The target is the phage tail assembly protein from Escherichia coli.

Target sequence: MGSKESPDVIRLITPVVRDSETIKSVKIGPLARQAGSLRGLSLVELYGMKFDSLLTYLSRVTEPHLKESELKAMDARDFSALANAAVNFYVGGASTKPNGEETDG

Starting minibinder: GPETGMEIVSRLFDEVHDKLRDIVRNAPELGPEGSRRLVREVVRPALREAAGVPDPELRADLVRMLEQQERFALALIAAQ

Predicted starting complex, target first:
Amino acid sequence: MGSKESPDVIRLITPVVRDSETIKSVKIGPLARQAGSLRGLSLVELYGMKFDSLLTYLSRVTEPHLKESELKAMDARDFSALANAAVNFYVGGASTKPNGEETDG
Amino acid sequence: GPETGMEIVSRLFDEVHDKLRDIVRNAPELGPEGSRRLVREVVRPALREAAGVPDPELRADLVRMLEQQERFALALIAAQ
């Protein structure tokens, strides 16, 4: 439980509560690798962390899929973790140097 | 009354993004040195605002995201 880490899996500080389930963890799913997930979005806006662009993108690429209303209602620490994971996804995946620099992804 | 964490995230990052995007779009006219100066002038007050956020975890997240916005804007200016 505590050691199951993937940089793209976020354990929520405040779970997302739905009628029949409670979501306690969210990951950036495989759709983040698909160019189609960027449909209608500007990369400049997304990497510039424009809020509405982050909402739209995160609603598409999170697993389970989160609604924009749920994303807007998140604890800011949870939202920031997801936003950083999603934005750094394209720069991640490469090994880092011994000086501790890592790509998020 | 105090802004919530999500109100800060939505407002601050949109305000910073909009100003940085305008600087990047005007960078050919402003020149690279002028553009970089304006970028720092936008980011510095936002970092000061983030530094005043009481929750240390949120504060660190805000600073990291603002520094990323700055790095991204500077990279776009340099690519011109």

All structures and binding effects described here are computed predictions, and none has been measured in an experiment.

## Variant 1: M6N and F72V

With M6N and F72V, the binder is predicted to bind far more weakly than the starting design. In binder helix 1, M6 rests against target F51, K72, A76 and F79. Asparagine keeps both phenylalanines and hydrogen-bonds to the target backbone at L71, K72 and M74, but may be too polar for this greasy spot. In helix 3, F72 covers target V44, Y47 and G48, while valine reaches only Y47. The two effects cannot be separated here.

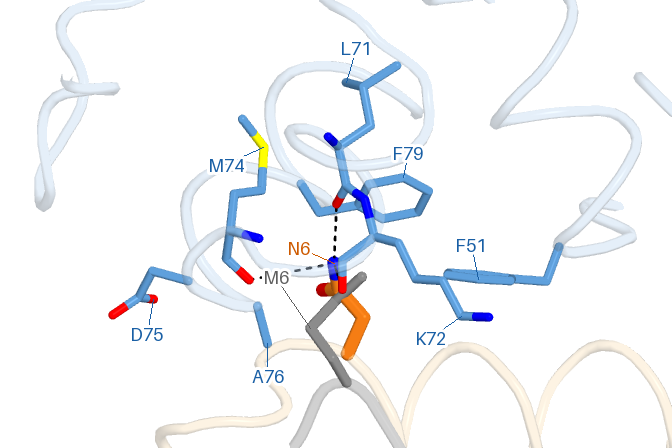
M6N beside target F51, K72 and F79, with the old side chain gray, the new one orange and target residues blue. Throughout, dashed lines are the polar contacts of just the one model drawn; only those that persist from model to model count as bonds in the text.

## Variant 2: M6N and R64T

Pairing M6N with R64T also makes predicted affinity fall steeply. Binder N6 again trades some packing for backbone hydrogen bonds, while position 64 in helix 3 only grazes target N84 with either side chain. That makes the loss of methionine the likelier cause.

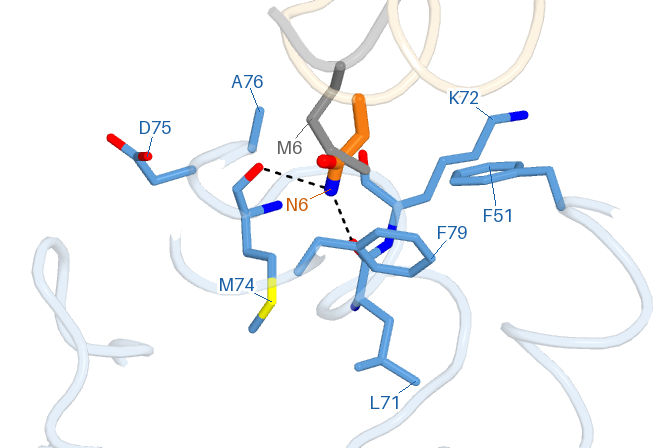
M6N among target F51, L71, K72, M74 and F79.

## Variant 3: D14E and M65R

The predicted effect of D14E with M65R is strongly negative, and the variant has no reliable docked arrangement. In the starting binder, D14 in helix 1 touches target K50 and hydrogen-bonds to the backbone of F51, while M65 in helix 3 lies against target M49 and S80. Glutamate may overshoot that bond, and arginine may bury a charge.

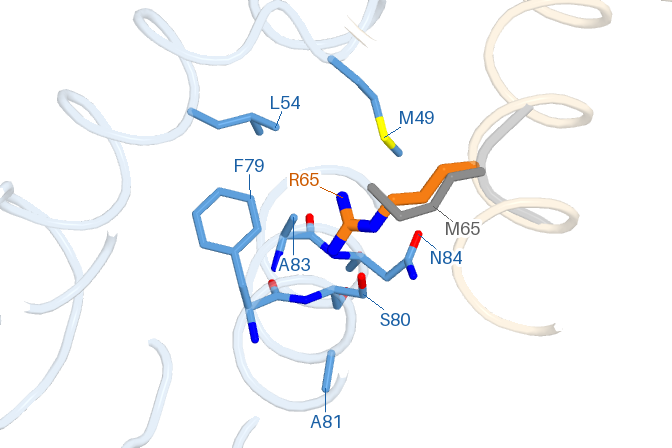
M65R laid onto the earlier design's pose, near target M49, S80 and N84.

## Variant 4: G5L and M6H

G5L and M6H, neighbours in helix 1, are expected to reduce affinity greatly. Binder G5 only brushes target A76, so leucine adds bulk beside the patch where histidine replaces a flexible, nonpolar methionine. A poor fit is plausible, but the modelled complex is too uncertain to show new contacts.

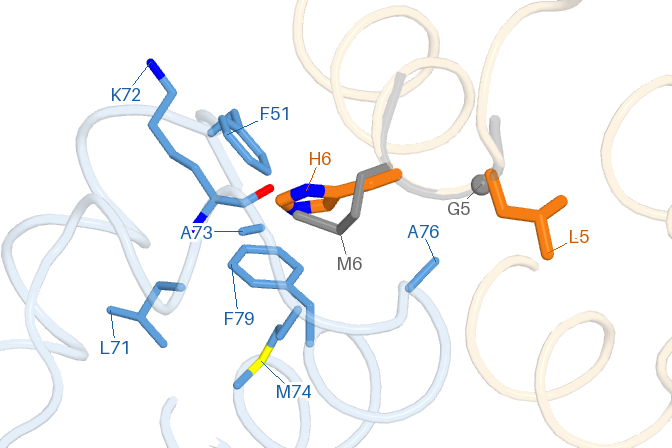
M6H and G5L near target F51, K72, A76 and F79.

## Variant 5: D14N and D61Q

The variant carrying D14N and D61Q is predicted to bind more tightly. Binder N14 gives up target K50 but keeps the bond to the F51 backbone, packs against F51, and hydrogen-bonds to both the backbone and side chain of D52. In helix 3, Q61 retains the aspartate's contact with target S80 and adds a hydrogen bond to N84.

Amides can donate hydrogen bonds where carboxylates cannot, and a neutral residue probably sits more comfortably beside the acidic target D52. The gain comes even though binder H17 loses target G48 and binder E57 loses its salt bridge to target R77. Neither replacement is tested alone, and both are carried forward in the running best.

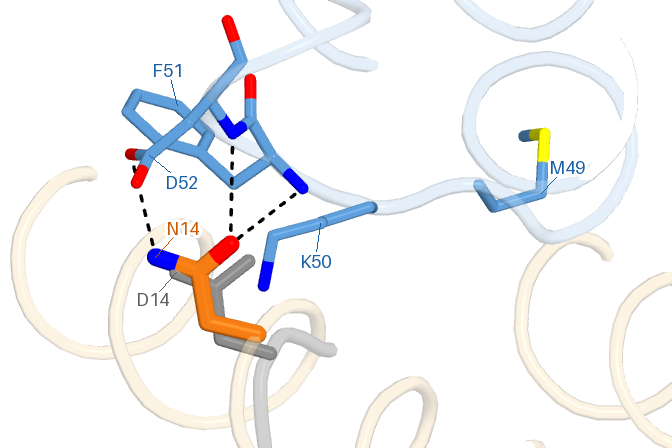
D14N beside target M49, K50, F51 and D52.

## Variant 6: D55M and L76I

Adding D55M and L76I makes the modelled interface deteriorate badly. Binder D55, in a loop, forms a salt bridge with target R77, whereas methionine can only lean against it. In helix 3, isoleucine loses the faint contact of L76 with target V44. The missing charge pair seems the larger cost, and a new contact between binder M65 and target N84 does not rescue the variant.

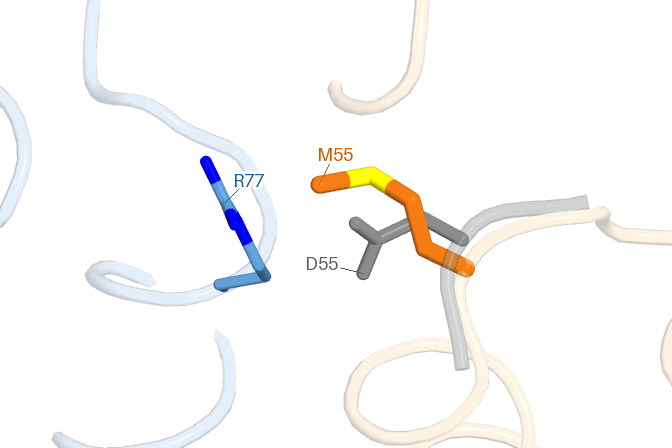
D55M next to target R77.

## Variant 7: M6I and Q68M

Predicted affinity falls sharply with M6I and Q68M. Isoleucine touches the same target residues as M6, so the contacts reveal no fault there, though its branched shape may fit less well. In helix 3, position 68 moves from target M49 to V87, and binder Q61 loses its hydrogen bond to target N84.

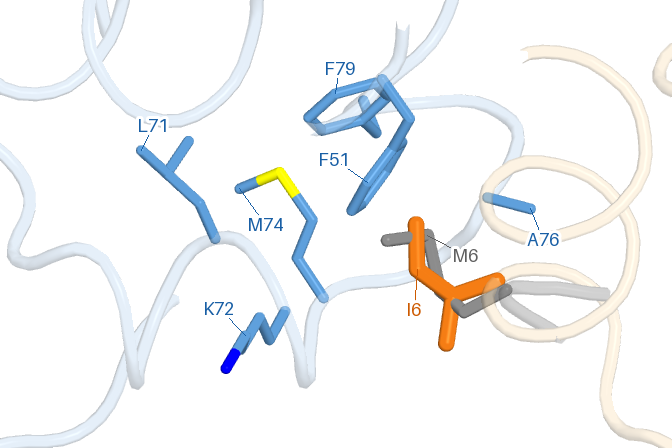
M6I among target F51, K72, A76 and F79.

## Variant 8: M6E and F72P

M6E with F72P is predicted to bind much more weakly than the running best, and no dependable complex emerges. General chemistry offers a suspect on each helix: glutamate brings a charge toward target F51 and F79, and proline may distort helix 3 where it meets target Y47.

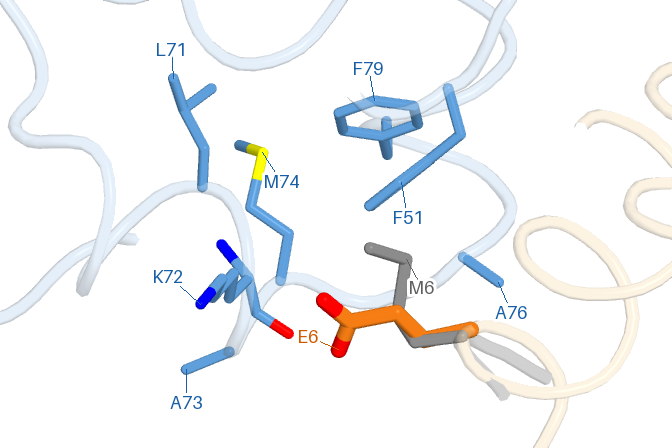
M6E laid onto the earlier design's pose, near target F51, K72 and F79.

## Variant 9: M6R and F72V

Combining M6R with F72V has a large negative predicted effect. The binder cannot be placed with confidence, so the new contacts are unknown. Arginine is long and flexible like methionine, but its charged tip is probably ill suited to the aromatic patch that binder M6 occupies.

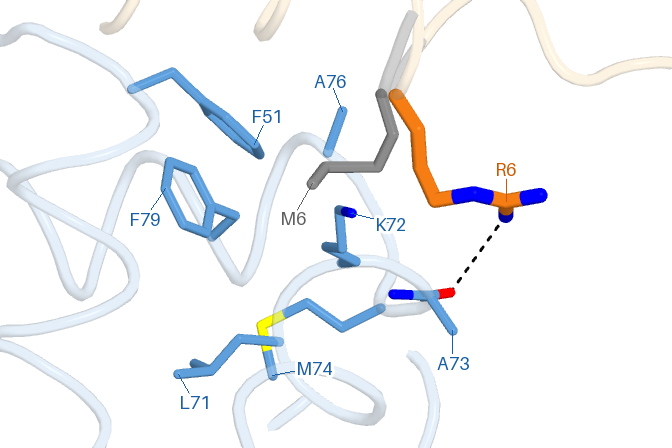
M6R near target F51, K72, A76 and F79.

## Variant 10: E57Y and Q69Y

E57Y and Q69Y, both in helix 3, are expected to reduce affinity substantially. Binder Q69 hydrogen-bonds to the backbone of target G48 and touches M49; tyrosine loses both and lies against Y47 and G48. Binder Y57 keeps target R77 and also reaches I13.

Elsewhere, binder Q61 and M65 gain backbone hydrogen bonds to target N84, while binder N14 loses its F51 packing and its bonds to D52. Such scattered changes suggest that the bulky rings shift how the binder sits.

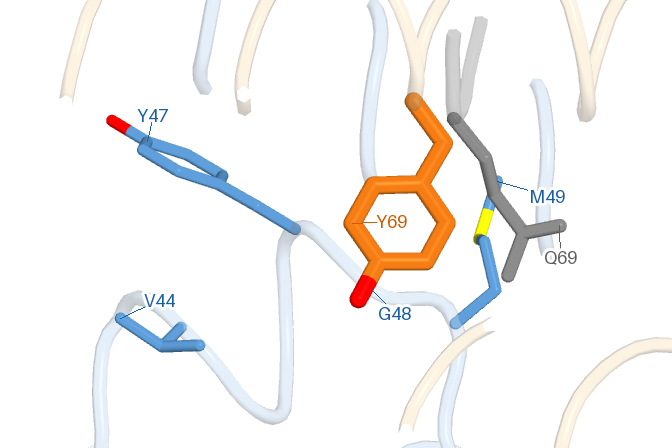
Q69Y beside target V44, Y47, G48 and M49.

## Variant 11: G5V and F72I

With G5V and F72I, predicted affinity falls. Binder V5 makes fuller contact with target A76 than glycine does, but nearby binder V9 loses target F79. Binder I72 holds target Y47 without V44 or G48, and the bond from Q61 to target N84 disappears. Packing gained in one place appears to be outweighed by losses in others.

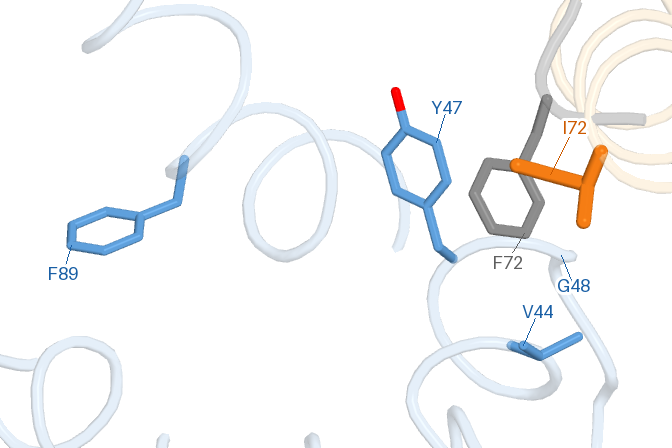
F72I near target V44, Y47, G48 and F89.

## Variant 12: R64I and Q68G

The modelled interface deteriorates with R64I and Q68G. In the running best, these helix 3 residues touch target N84 and M49 respectively, and neither replacement keeps a lasting contact. Glycine may also make the helix less stable.

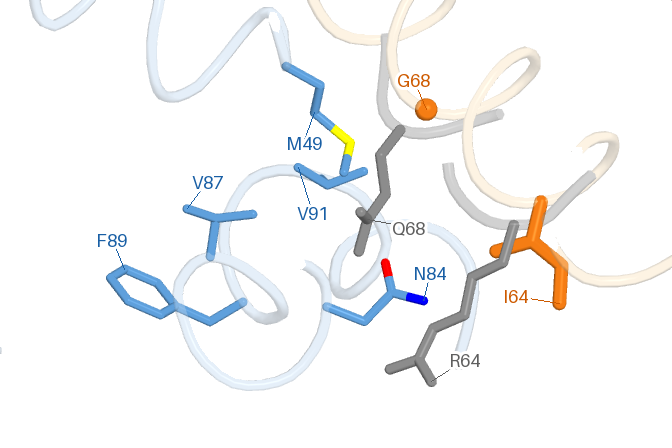
Q68G and R64I near target M49, N84 and V87.

## Variant 13: M6R and G34T

The variant with M6R and G34T is predicted to bind far more weakly. Binder R6 abandons all of methionine's partners, instead touching target A73 and hydrogen-bonding to its backbone. Binder H17 regains target G48. Position 34 in helix 2 has no persistent target contact before or after, so the vacated hydrophobic patch is the likelier explanation, although threonine could affect the fold.

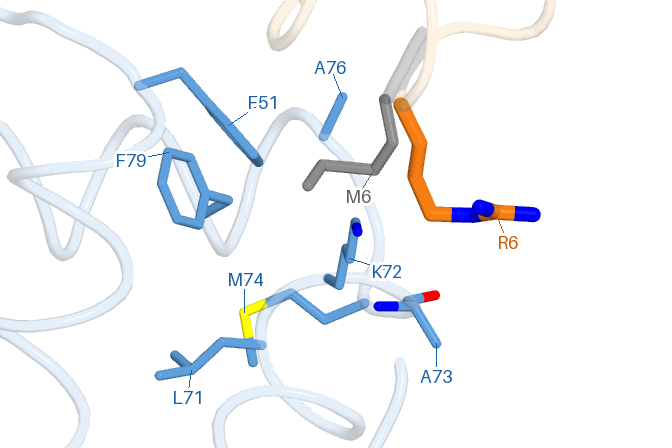
M6R with target F51, A73, A76 and F79.

## Variant 14: L58Y and L62N

For L58Y with L62N, the predicted effect is heavily negative. Binder Y58 touches target A76 and R77 just as leucine does, and N62 turns a glancing contact with target S80 into a hydrogen bond. However, binder E57 loses target R77, and Q61 loses its bond to target N84. These leucines may help seat helix 3.

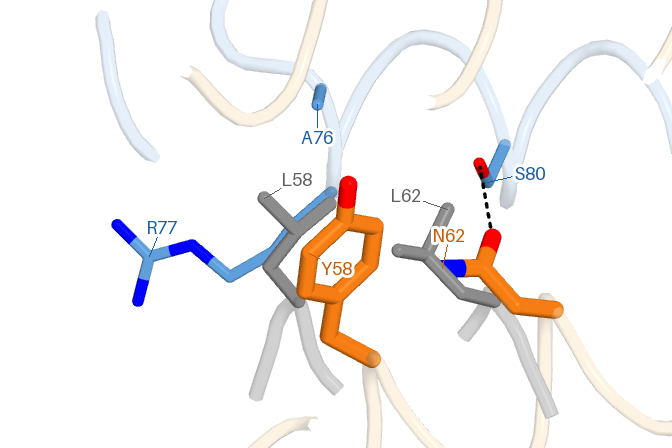
L58Y and L62N beside target A76, R77 and S80.

## Variant 15: D18Y and F72I

D18Y and F72I are expected to reduce affinity by a wide margin. In helix 1, D18 forms a salt bridge with target K50, which tyrosine hardly reaches. Binder I72 again keeps only target Y47. Binder N14 also loses its bonds to target D52, while D55 adds packing against target R77. The drop exceeds that of the earlier F72I variant, suggesting that the salt bridge matters.

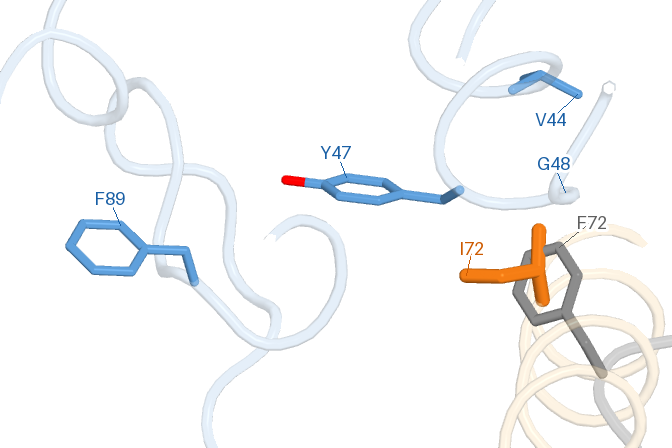
F72I with target V44, Y47, G48 and F89.

## Variant 16: E57I and F72V

With E57I and F72V, predicted affinity rises. Binder E57 already lacks its salt bridge in the running best, and isoleucine keeps the packing against target R77, perhaps suiting the arginine's hydrocarbon stem. Binder V72 releases target V44 but holds Y47 and G48. Binder H17 regains target G48, and Q61 exchanges its bond to target N84 for packing and a backbone hydrogen bond at R77.

Both replacements join the running best. Valine may help or merely be tolerated, but its presence here points to the M6 replacements as the main problem in variants 1 and 9.

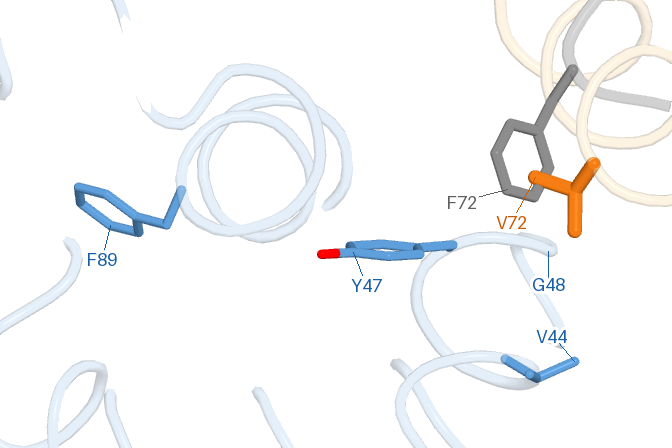
F72V beside target V44, Y47, G48 and F89.

## Variant 17: P2N and R21M

P2N and R21M leave predicted affinity essentially unchanged. Binder position 2, in a loop, makes no lasting target contact either way. In helix 1, R21 sits near the like charge of target K50, whereas methionine just skims V44. Binder H17 gains target V44 and a bond to the G48 backbone, but binder L58 loses target R77. These changes may cancel, and neither replacement is kept.

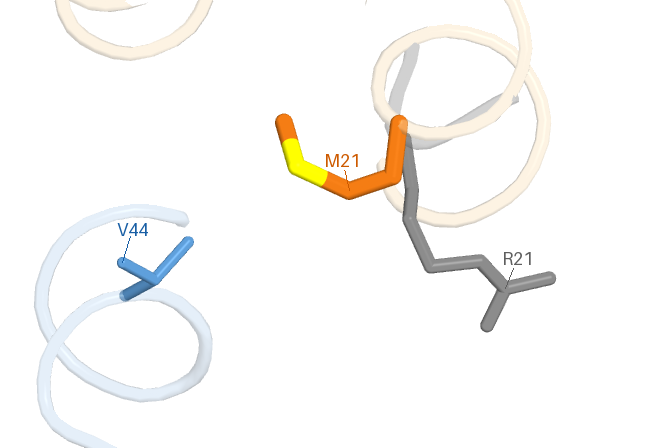
R21M near target V44.

## The overall best design

Variant 16 is the best design, carrying D14N, E57I, D61Q and F72V. It is predicted to bind far more tightly than the start, with a confidently modelled interface.

Final sequence: GPETGMEIVSRLFNEVHDKLRDIVRNAPELGPEGSRRLVREVVRPALREAAGVPDPILRAQLVRMLEQQERVALALIAAQ

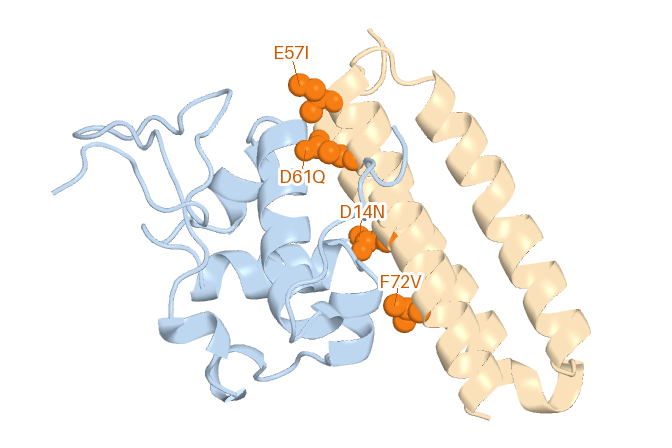
The whole final complex, with the target pale blue, the binder pale orange and side chains that differ from the start as orange spheres.

## What this target wants from a binder

On binder helix 1, the predictions favor methionine at position 6, supported by V9, against target F51 and F79. Every variant replacing it fares much worse, although each also carries a second replacement. They also favor a short, neutral amide at binder position 14, able to bond to target F51 and D52, and acidic residues at 18 and loop position 55 to pair with target K50 and R77.

On helix 3, the favored design places nonpolar I57 and L58 against target R77, and M65 against target M49 and S80. Binder glutamines at 61, 68 and 69 hydrogen-bond to the target backbone. Position 72 suits a hydrophobic side chain touching target Y47 and G48, and valine is enough alongside I57.

The predictions argue against polar or charged residues at binder position 6, giving up either remaining salt bridge, and putting tyrosine, glycine or proline at the helix 3 positions where they are tried. A new hydrogen bond is no guarantee of a predicted gain when existing packing is lost along with it.